A lone tyrosine stands out on the helical surface of bovine uteroglobin, the only aromatic residue in a site that also offers a methionine-rich hydrophobic patch with an acidic rim. The binder is an antibody Fv with two chains, VH and VL.

Target sequence: EVCPSLLYVLGNLIAGTPSSFEATLEPFSPDEDMKEATSQLKTLVDTLSPKAKDSMLELMMKIIQSPECA

Starting design: VH: QVQLQQSGPRLVRPSQTLSLTCAISGDSVSKKYAAWSWIRQSPSRGLEWLGRTFYFRRWYNDYAVSVKSRITVNPDTSRNQFTLQLNSVTPEDTALYYCARAIESELPIFNGALEYWGQGTLVTVSS VL: QSALTQPASVSGSPGQSITISCTGTSSNIGGYDVVNWYQQHPDKAPKVLLYEVNKRPSGVSSRFSGSKSGNTASLTISGLQAEDQADYHCSSLTDNPSFVFGGGTKLTVL

Structure prediction before any mutation:
Amino acid sequence: EVCPSLLYVLGNLIAGTPSSFEATLEPFSPDEDMKEATSQLKTLVDTLSPKAKDSMLELMMKIIQSPECA
Amino acid sequence: QVQLQQSGPRLVRPSQTLSLTCAISGDSVSKKYAAWSWIRQSPSRGLEWLGRTFYFRRWYNDYAVSVKSRITVNPDTSRNQFTLQLNSVTPEDTALYYCARAIESELPIFNGALEYWGQGTLVTVSS
Amino acid sequence: QSALTQPASVSGSPGQSITISCTGTSSNIGGYDVVNWYQQHPDKAPKVLLYEVNKRPSGVSSRFSGSKSGNTASLTISGLQAEDQADYHCSSLTDNPSFVFGGGTKLTVL
């Protein structure tokens, strides 16, 4: 199921550690350029305010419980 | 120290609603990052996760597909407890029922490791 | 529908290491790093030993370790002791999302 697995990656991007986020990508066999790009993205996301992160997590929960992901 | 104390009837007739209560001490049901689950155990099916409730800016519920048409898990902040209601029970719902609190997580929707467990309530469904 | 498969029983002698497997699919163990292990002594509620594959809660002995490869997770108990005799259950996050359990493994310490 695509929605839960993608949202699991997203949740770890927002609220996970760099290592836990990187681990979520391993089932998809990212190459070194993909790993570098996603590491840079994680660094940027980690600079977001707590309010921004919480809002993204709440939106994520709405998406995962939507009919489109059921 | 977190403790979970279960209560509820031990005999329920087929087609009725099974209702159990889990009282919480040493923690708050609305504690940030905590999730509150119901699990049952039977010889034929082993352990089965049934569903949960958790608070992240508002209340959320998740239920196992096998029971989601019949189950409700509700928090009760005023009494610091949470409940299980399972409608339209059959003898296949006979089991030892547990409540539990998950390990705290910033991603409670994806984490359900059960750290604290109630004492268990053996519920028999028969006429 | 996806059940996690565990061996029905395993045995070992005091001091040995044993491993209990838990096999699922890409929709559970293979897709998520959310595998939990529980120990259950007779007439007792389960006790969490490991979560998120290999993390130990406070108070759980370092003799318990976990790993996964592909769709199979493993619990390893080193330095086996008599009190380790119990049932062991694995669980995993699934695509719904929800959680599923394995059928349990009875460990006998000889």

All structures and effects described here are computed predictions, and binding has not been measured. Numbering runs sequentially along each chain; binder residues carry the label VH or VL, and unlabelled residues belong to the target.

At the start, VL gathers around that tyrosine, Tyr8. The third hypervariable loop of VH reaches from there to Met60 and Ile64, while the second covers Met61 and the acidic Asp54 and Glu58. Each variant is made from, and compared with, the best design so far, called the working design.

The first variant has histidine in place of VL Tyr32 and methionine in place of VL Asp33. The tyrosine lies against Pro4, Ser5 and Tyr8 and hydrogen-bonds to the Ser5 backbone, while the aspartate's backbone bonds to Tyr8. Predicted affinity falls sharply. No reliable bound arrangement emerges, so contacts cannot explain the loss.

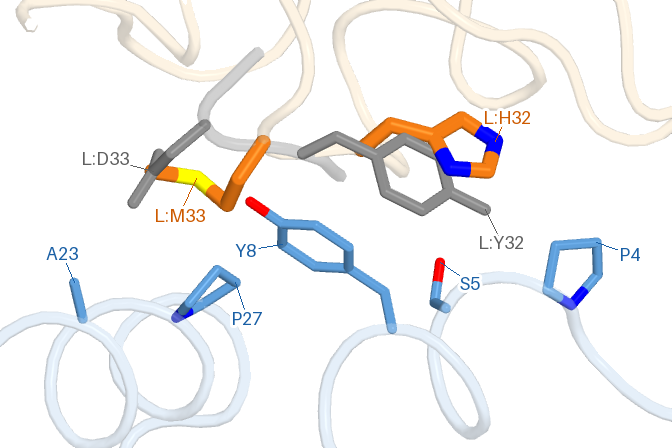
Histidine in place of VL Tyr32 and methionine in place of VL Asp33, with old side chains gray, new ones orange, and target residues including Pro4, Ser5 and Tyr8 blue. The close-ups each come from a single predicted structure, whose polar contacts are dashed; the text follows the consensus of the predictions, so the two can differ.

Next come lysine in place of VH Arg57 and tryptophan in place of VL Gly30. The arginine forms a salt bridge with Glu58 and bonds to the Asp54 backbone; the glycine grazes Pro27. The result is a large fall in predicted affinity, again without a dependable pose. Lysine may miss arginine's hydrogen bonds, or the bulky tryptophan may distort its loop.

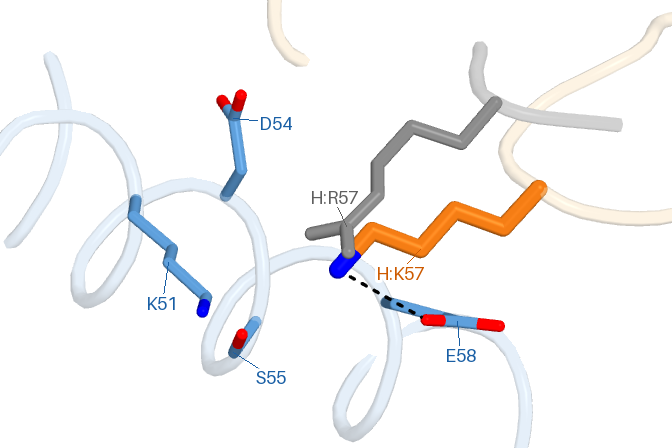
Lysine in place of VH Arg57, near Asp54 and Glu58.

Threonine in place of VL Asp95 is paired with leucine in place of VL Pro97. The aspartate touches Glu1 and bonds to its backbone, and the proline rests on Ile64. Predicted affinity falls. Leucine reaches Pro4 as well as Ile64, but threonine meets Glu1 without the hydrogen bond, and VL Tyr32 loses hold of Ser5. These losses may outweigh the added packing.

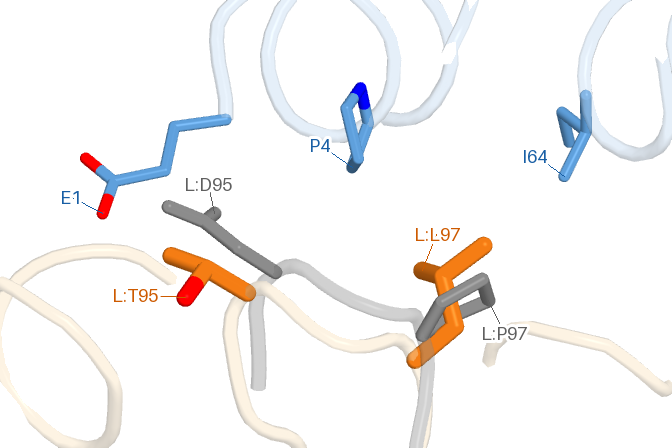
Threonine in place of VL Asp95 and leucine in place of VL Pro97, with Glu1, Pro4 and Ile64.

Leucine in place of VL Pro97 now accompanies asparagine in place of VL Asp33, altering the residues that meet Ile64 and Tyr8, respectively. Predicted affinity rises, and both changes enter the working design. Leucine stays on Ile64, while asparagine keeps the backbone bond to Tyr8 and adds one to the Ala23 backbone. That extra bond does not persist in later models, so removing a negative charge near an acidic target may matter more.

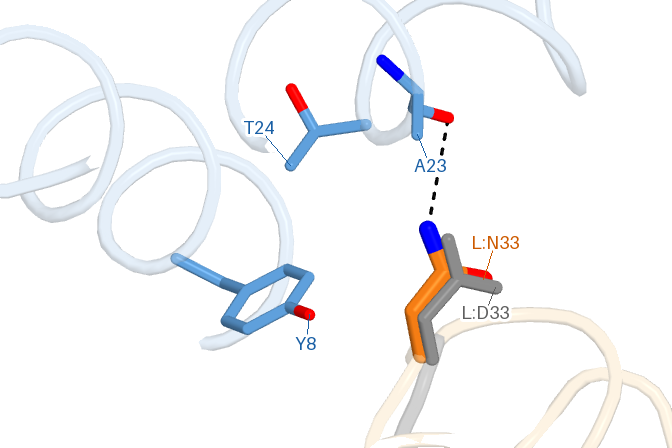
Asparagine in place of VL Asp33, with Tyr8, Ala23 and Thr24.

The following variant puts methionine in place of VH Ile109, which contacts Ile64, and threonine in place of VL Ser98, which has no stable target contact. A slight rise in predicted affinity carries both forward. Methionine settles against Met60 and Met61, where its flexible, unbranched chain plausibly fits better. Threonine makes no lasting contact.

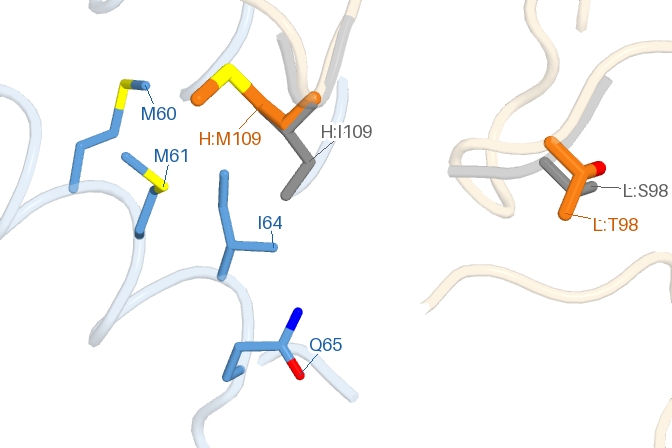
Methionine in place of VH Ile109 and threonine in place of VL Ser98, with Met60, Met61 and Ile64.

Serine in place of VH Leu107 comes with arginine in place of VL Asp95. The leucine covers Gly11, Asn12 and Ala15, and the aspartate bonds to the Glu1 backbone. Predicted affinity falls steeply. Arginine forms a salt bridge with Glu1, but serine only brushes Ala15, and VL Tyr32 loses Pro4 and its bond to Ser5. Small residues such as glycine and alanine leave a hollow on a helix, which serine is probably too short and polar to fill.

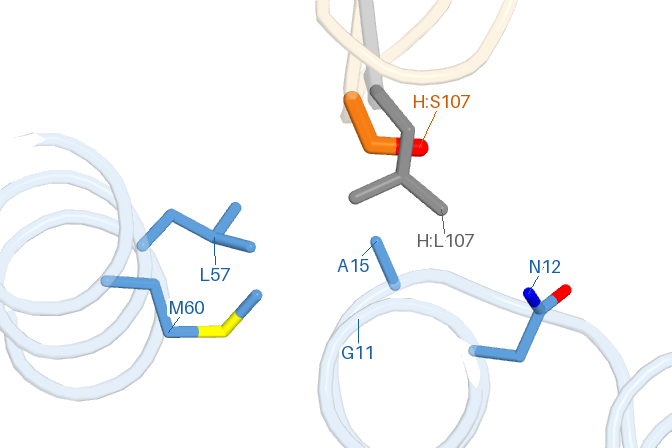
Serine in place of VH Leu107, with Gly11, Asn12 and Ala15.

Now consider proline in place of VH Glu106, which skims Ala15 and Leu57, and aspartate in place of VH Gly112, which has no regular target partner. Predicted affinity rises, and the working design takes both. The contacts are unchanged and offer no explanation, though proline might stiffen the loop in a useful shape.

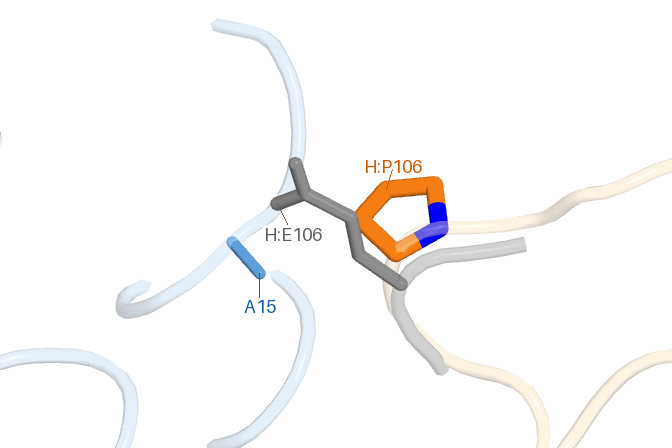
Proline in place of VH Glu106, beside Ala15.

Another variant has isoleucine in place of VH Met109, which lies on Met60 and Met61, and serine in place of VL Asn54, which lacks a consistent contact. Here predicted affinity falls. Isoleucine returns to Ile64 and leaves the methionines. This agrees with the earlier hint that methionine suits the position, although neither comparison isolates it.

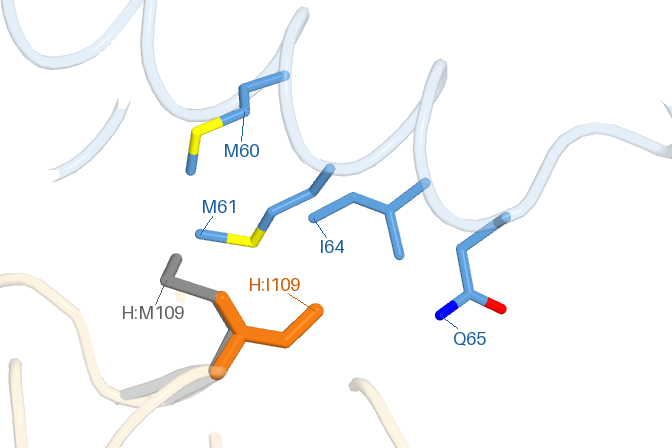
Isoleucine in place of VH Met109, with Met60, Met61 and Ile64.

Serine in place of VH Arg58 is combined with histidine in place of VH Asp112. The arginine, initially paired with Glu58, now hydrogen-bonds to Gln65; the aspartate has no settled contact. The pair brings a fall in predicted affinity. Serine scarcely reaches Glu58, histidine finds no partner, and VL Tyr32 loses its bond to Ser5. The missing hydrogen bonds are a plausible cause.

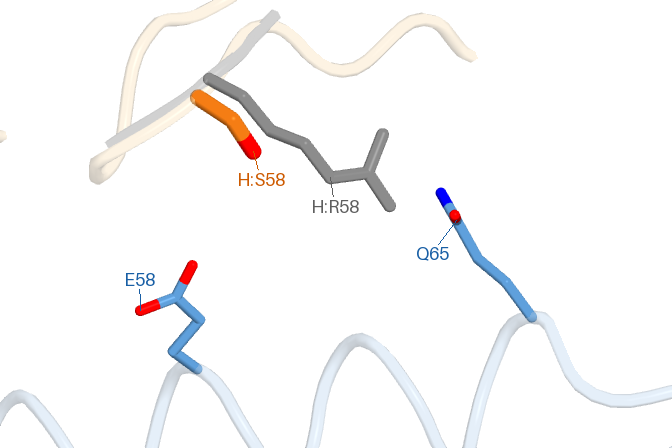
Serine in place of VH Arg58, with Glu58 and Gln65.

The next changes are arginine in place of VH Tyr33, which grazes Asp54, and leucine in place of VL Tyr32, which spans Pro4, Ser5 and Tyr8. Predicted affinity falls a long way. Arginine forms a salt bridge with Asp54, but VH Lys32 loses its own, so little is likely gained. Leucine retains only Tyr8, presumably because it lacks tyrosine's broad ring and hydroxyl.

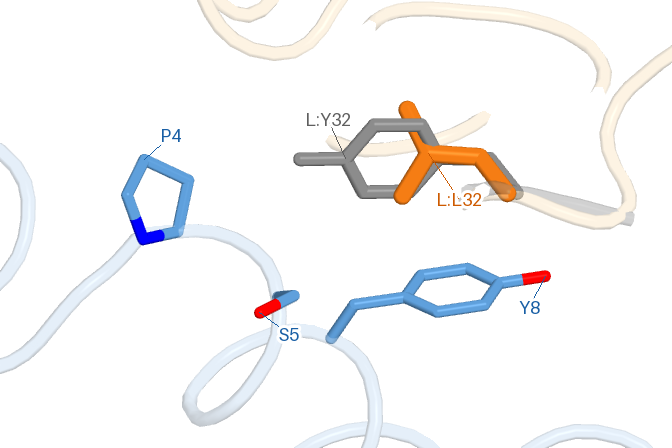
Leucine in place of VL Tyr32, with Pro4, Ser5 and Tyr8.

Serine in place of VH Arg57 is tried with aspartate in place of VL Asn33. The arginine lies against Asp54 and pairs with Glu58, while the asparagine's backbone bonds to Tyr8. With these changes, predicted affinity falls. Aspartate keeps the backbone bond, but serine touches Glu58 without a salt bridge, and VH Phe110 leaves Ile64. Both changes make the binder more negative, which probably suits this acidic target poorly.

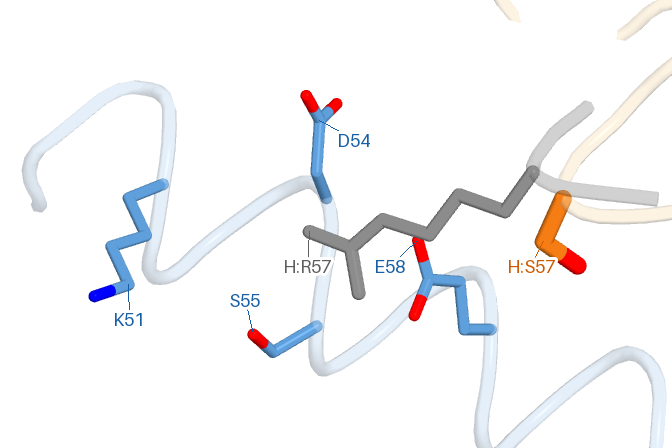
Serine in place of VH Arg57, near Asp54 and Glu58.

Glycine in place of VH Ala102 accompanies lysine in place of VH Pro106. The alanine has no stable contact, and the proline lightly touches Ala15 and Leu57. Predicted affinity holds about level, and the working design is kept. Lysine makes the same faint contacts and glycine gains none, suggesting that proline's rigidity is not essential.

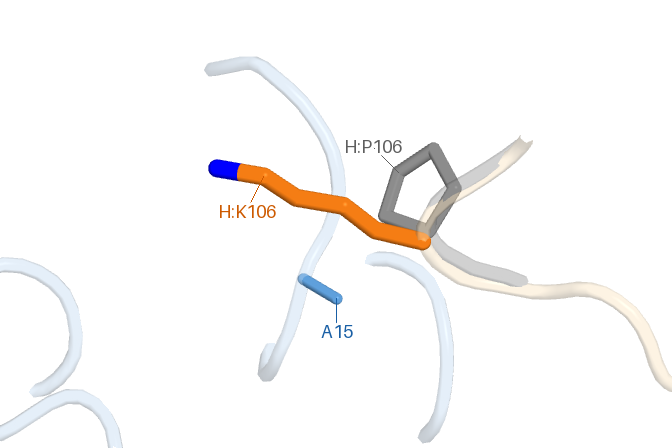
Lysine in place of VH Pro106, beside Ala15.

A further variant has tyrosine in place of VH Phe56, which covers Asp54, Leu57 and Glu58, and serine in place of VH Tyr60, which rests on Met61 and Gln65. Predicted affinity falls. The new tyrosine hydrogen-bonds to Asp54 and the serine to Gln65, but such bonds compete with water and may not repay the lost aromatic packing on Met61.

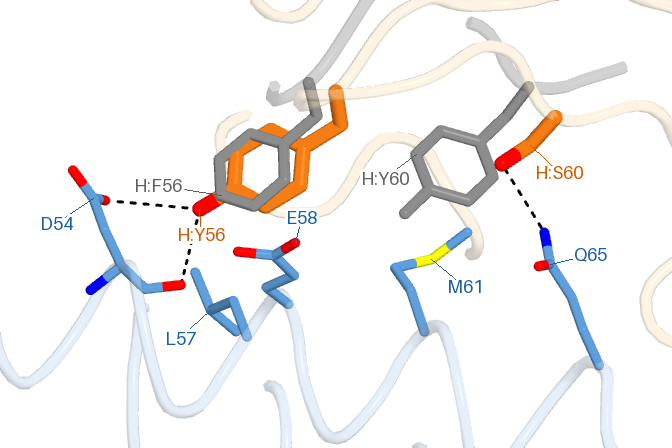
Tyrosine in place of VH Phe56 and serine in place of VH Tyr60, with Asp54, Met61 and Gln65.

Serine in place of VH Arg58 is then joined by aspartate in place of VL Asn33; the old residues bond to Gln65 and Tyr8, respectively. A fall in predicted affinity follows. The Tyr8 bond survives, but serine gives up Gln65 and VH Phe110 loses Ile64. Shorter reach and a more negative charge could both contribute.

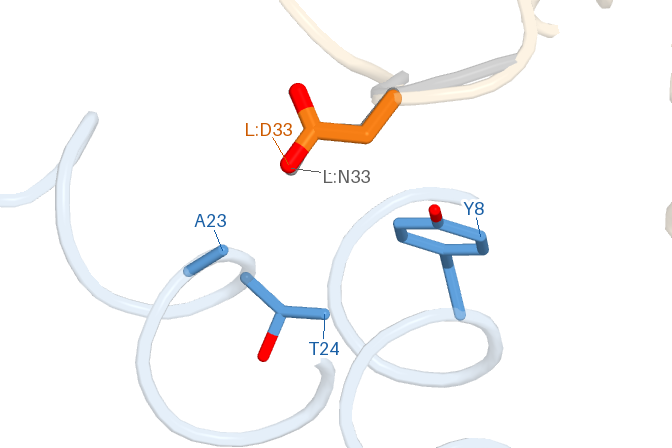
Aspartate in place of VL Asn33, with Tyr8, Ala23 and Thr24.

The best design overall is the working design carrying VH Pro106, VH Met109, VH Asp112, VL Asn33, VL Leu97 and VL Thr98. Its predicted affinity is far above that of the start, and its interface is modelled with confidence.

Final design: VH: QVQLQQSGPRLVRPSQTLSLTCAISGDSVSKKYAAWSWIRQSPSRGLEWLGRTFYFRRWYNDYAVSVKSRITVNPDTSRNQFTLQLNSVTPEDTALYYCARAIESPLPMFNDALEYWGQGTLVTVSS VL: QSALTQPASVSGSPGQSITISCTGTSSNIGGYNVVNWYQQHPDKAPKVLLYEVNKRPSGVSSRFSGSKSGNTASLTISGLQAEDQADYHCSSLTDNLTFVFGGGTKLTVL

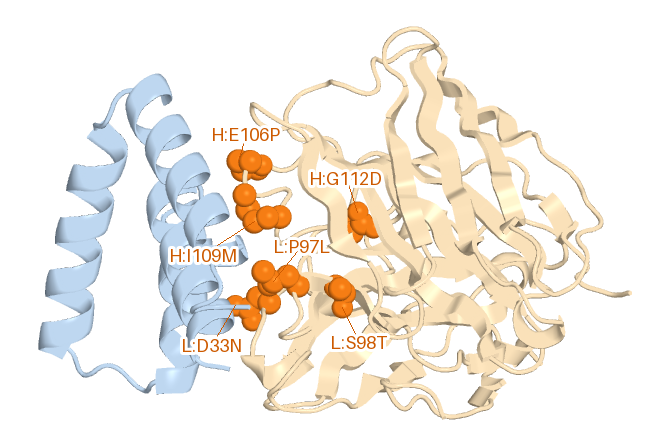
The whole final complex, with the target pale blue, the binder pale orange, and side chains that differ from the start as orange spheres.

Against uteroglobin, the predictions favor a broad hydrophobic and aromatic center, though paired changes make each residue's share an inference. Around Tyr8, this means a ring with a hydroxyl at VL Tyr32, supported by nonpolar VL Val34 and VH Phe110. VH Leu107 supplies bulk over Gly11 and Ala15, flexible VH Met109 meets Met60 and Met61, and VL Leu97 links Pro4 with Ile64. The rings of VH Phe54, VH Phe56 and VH Tyr60 cover the helix around Leu57 and Met61.

At the rim, the predictions favor long basic side chains, with VH Lys32 facing Asp54, VH Arg57 facing Glu58 and VH Arg58 reaching Gln65. They also lean toward neutral VL Asn33 and toward keeping VL Asp95 on the Glu1 backbone. They disfavor shrinking the large packing residues, shortening the arginines, or trading nonpolar contact for an extra hydrogen bond or salt bridge.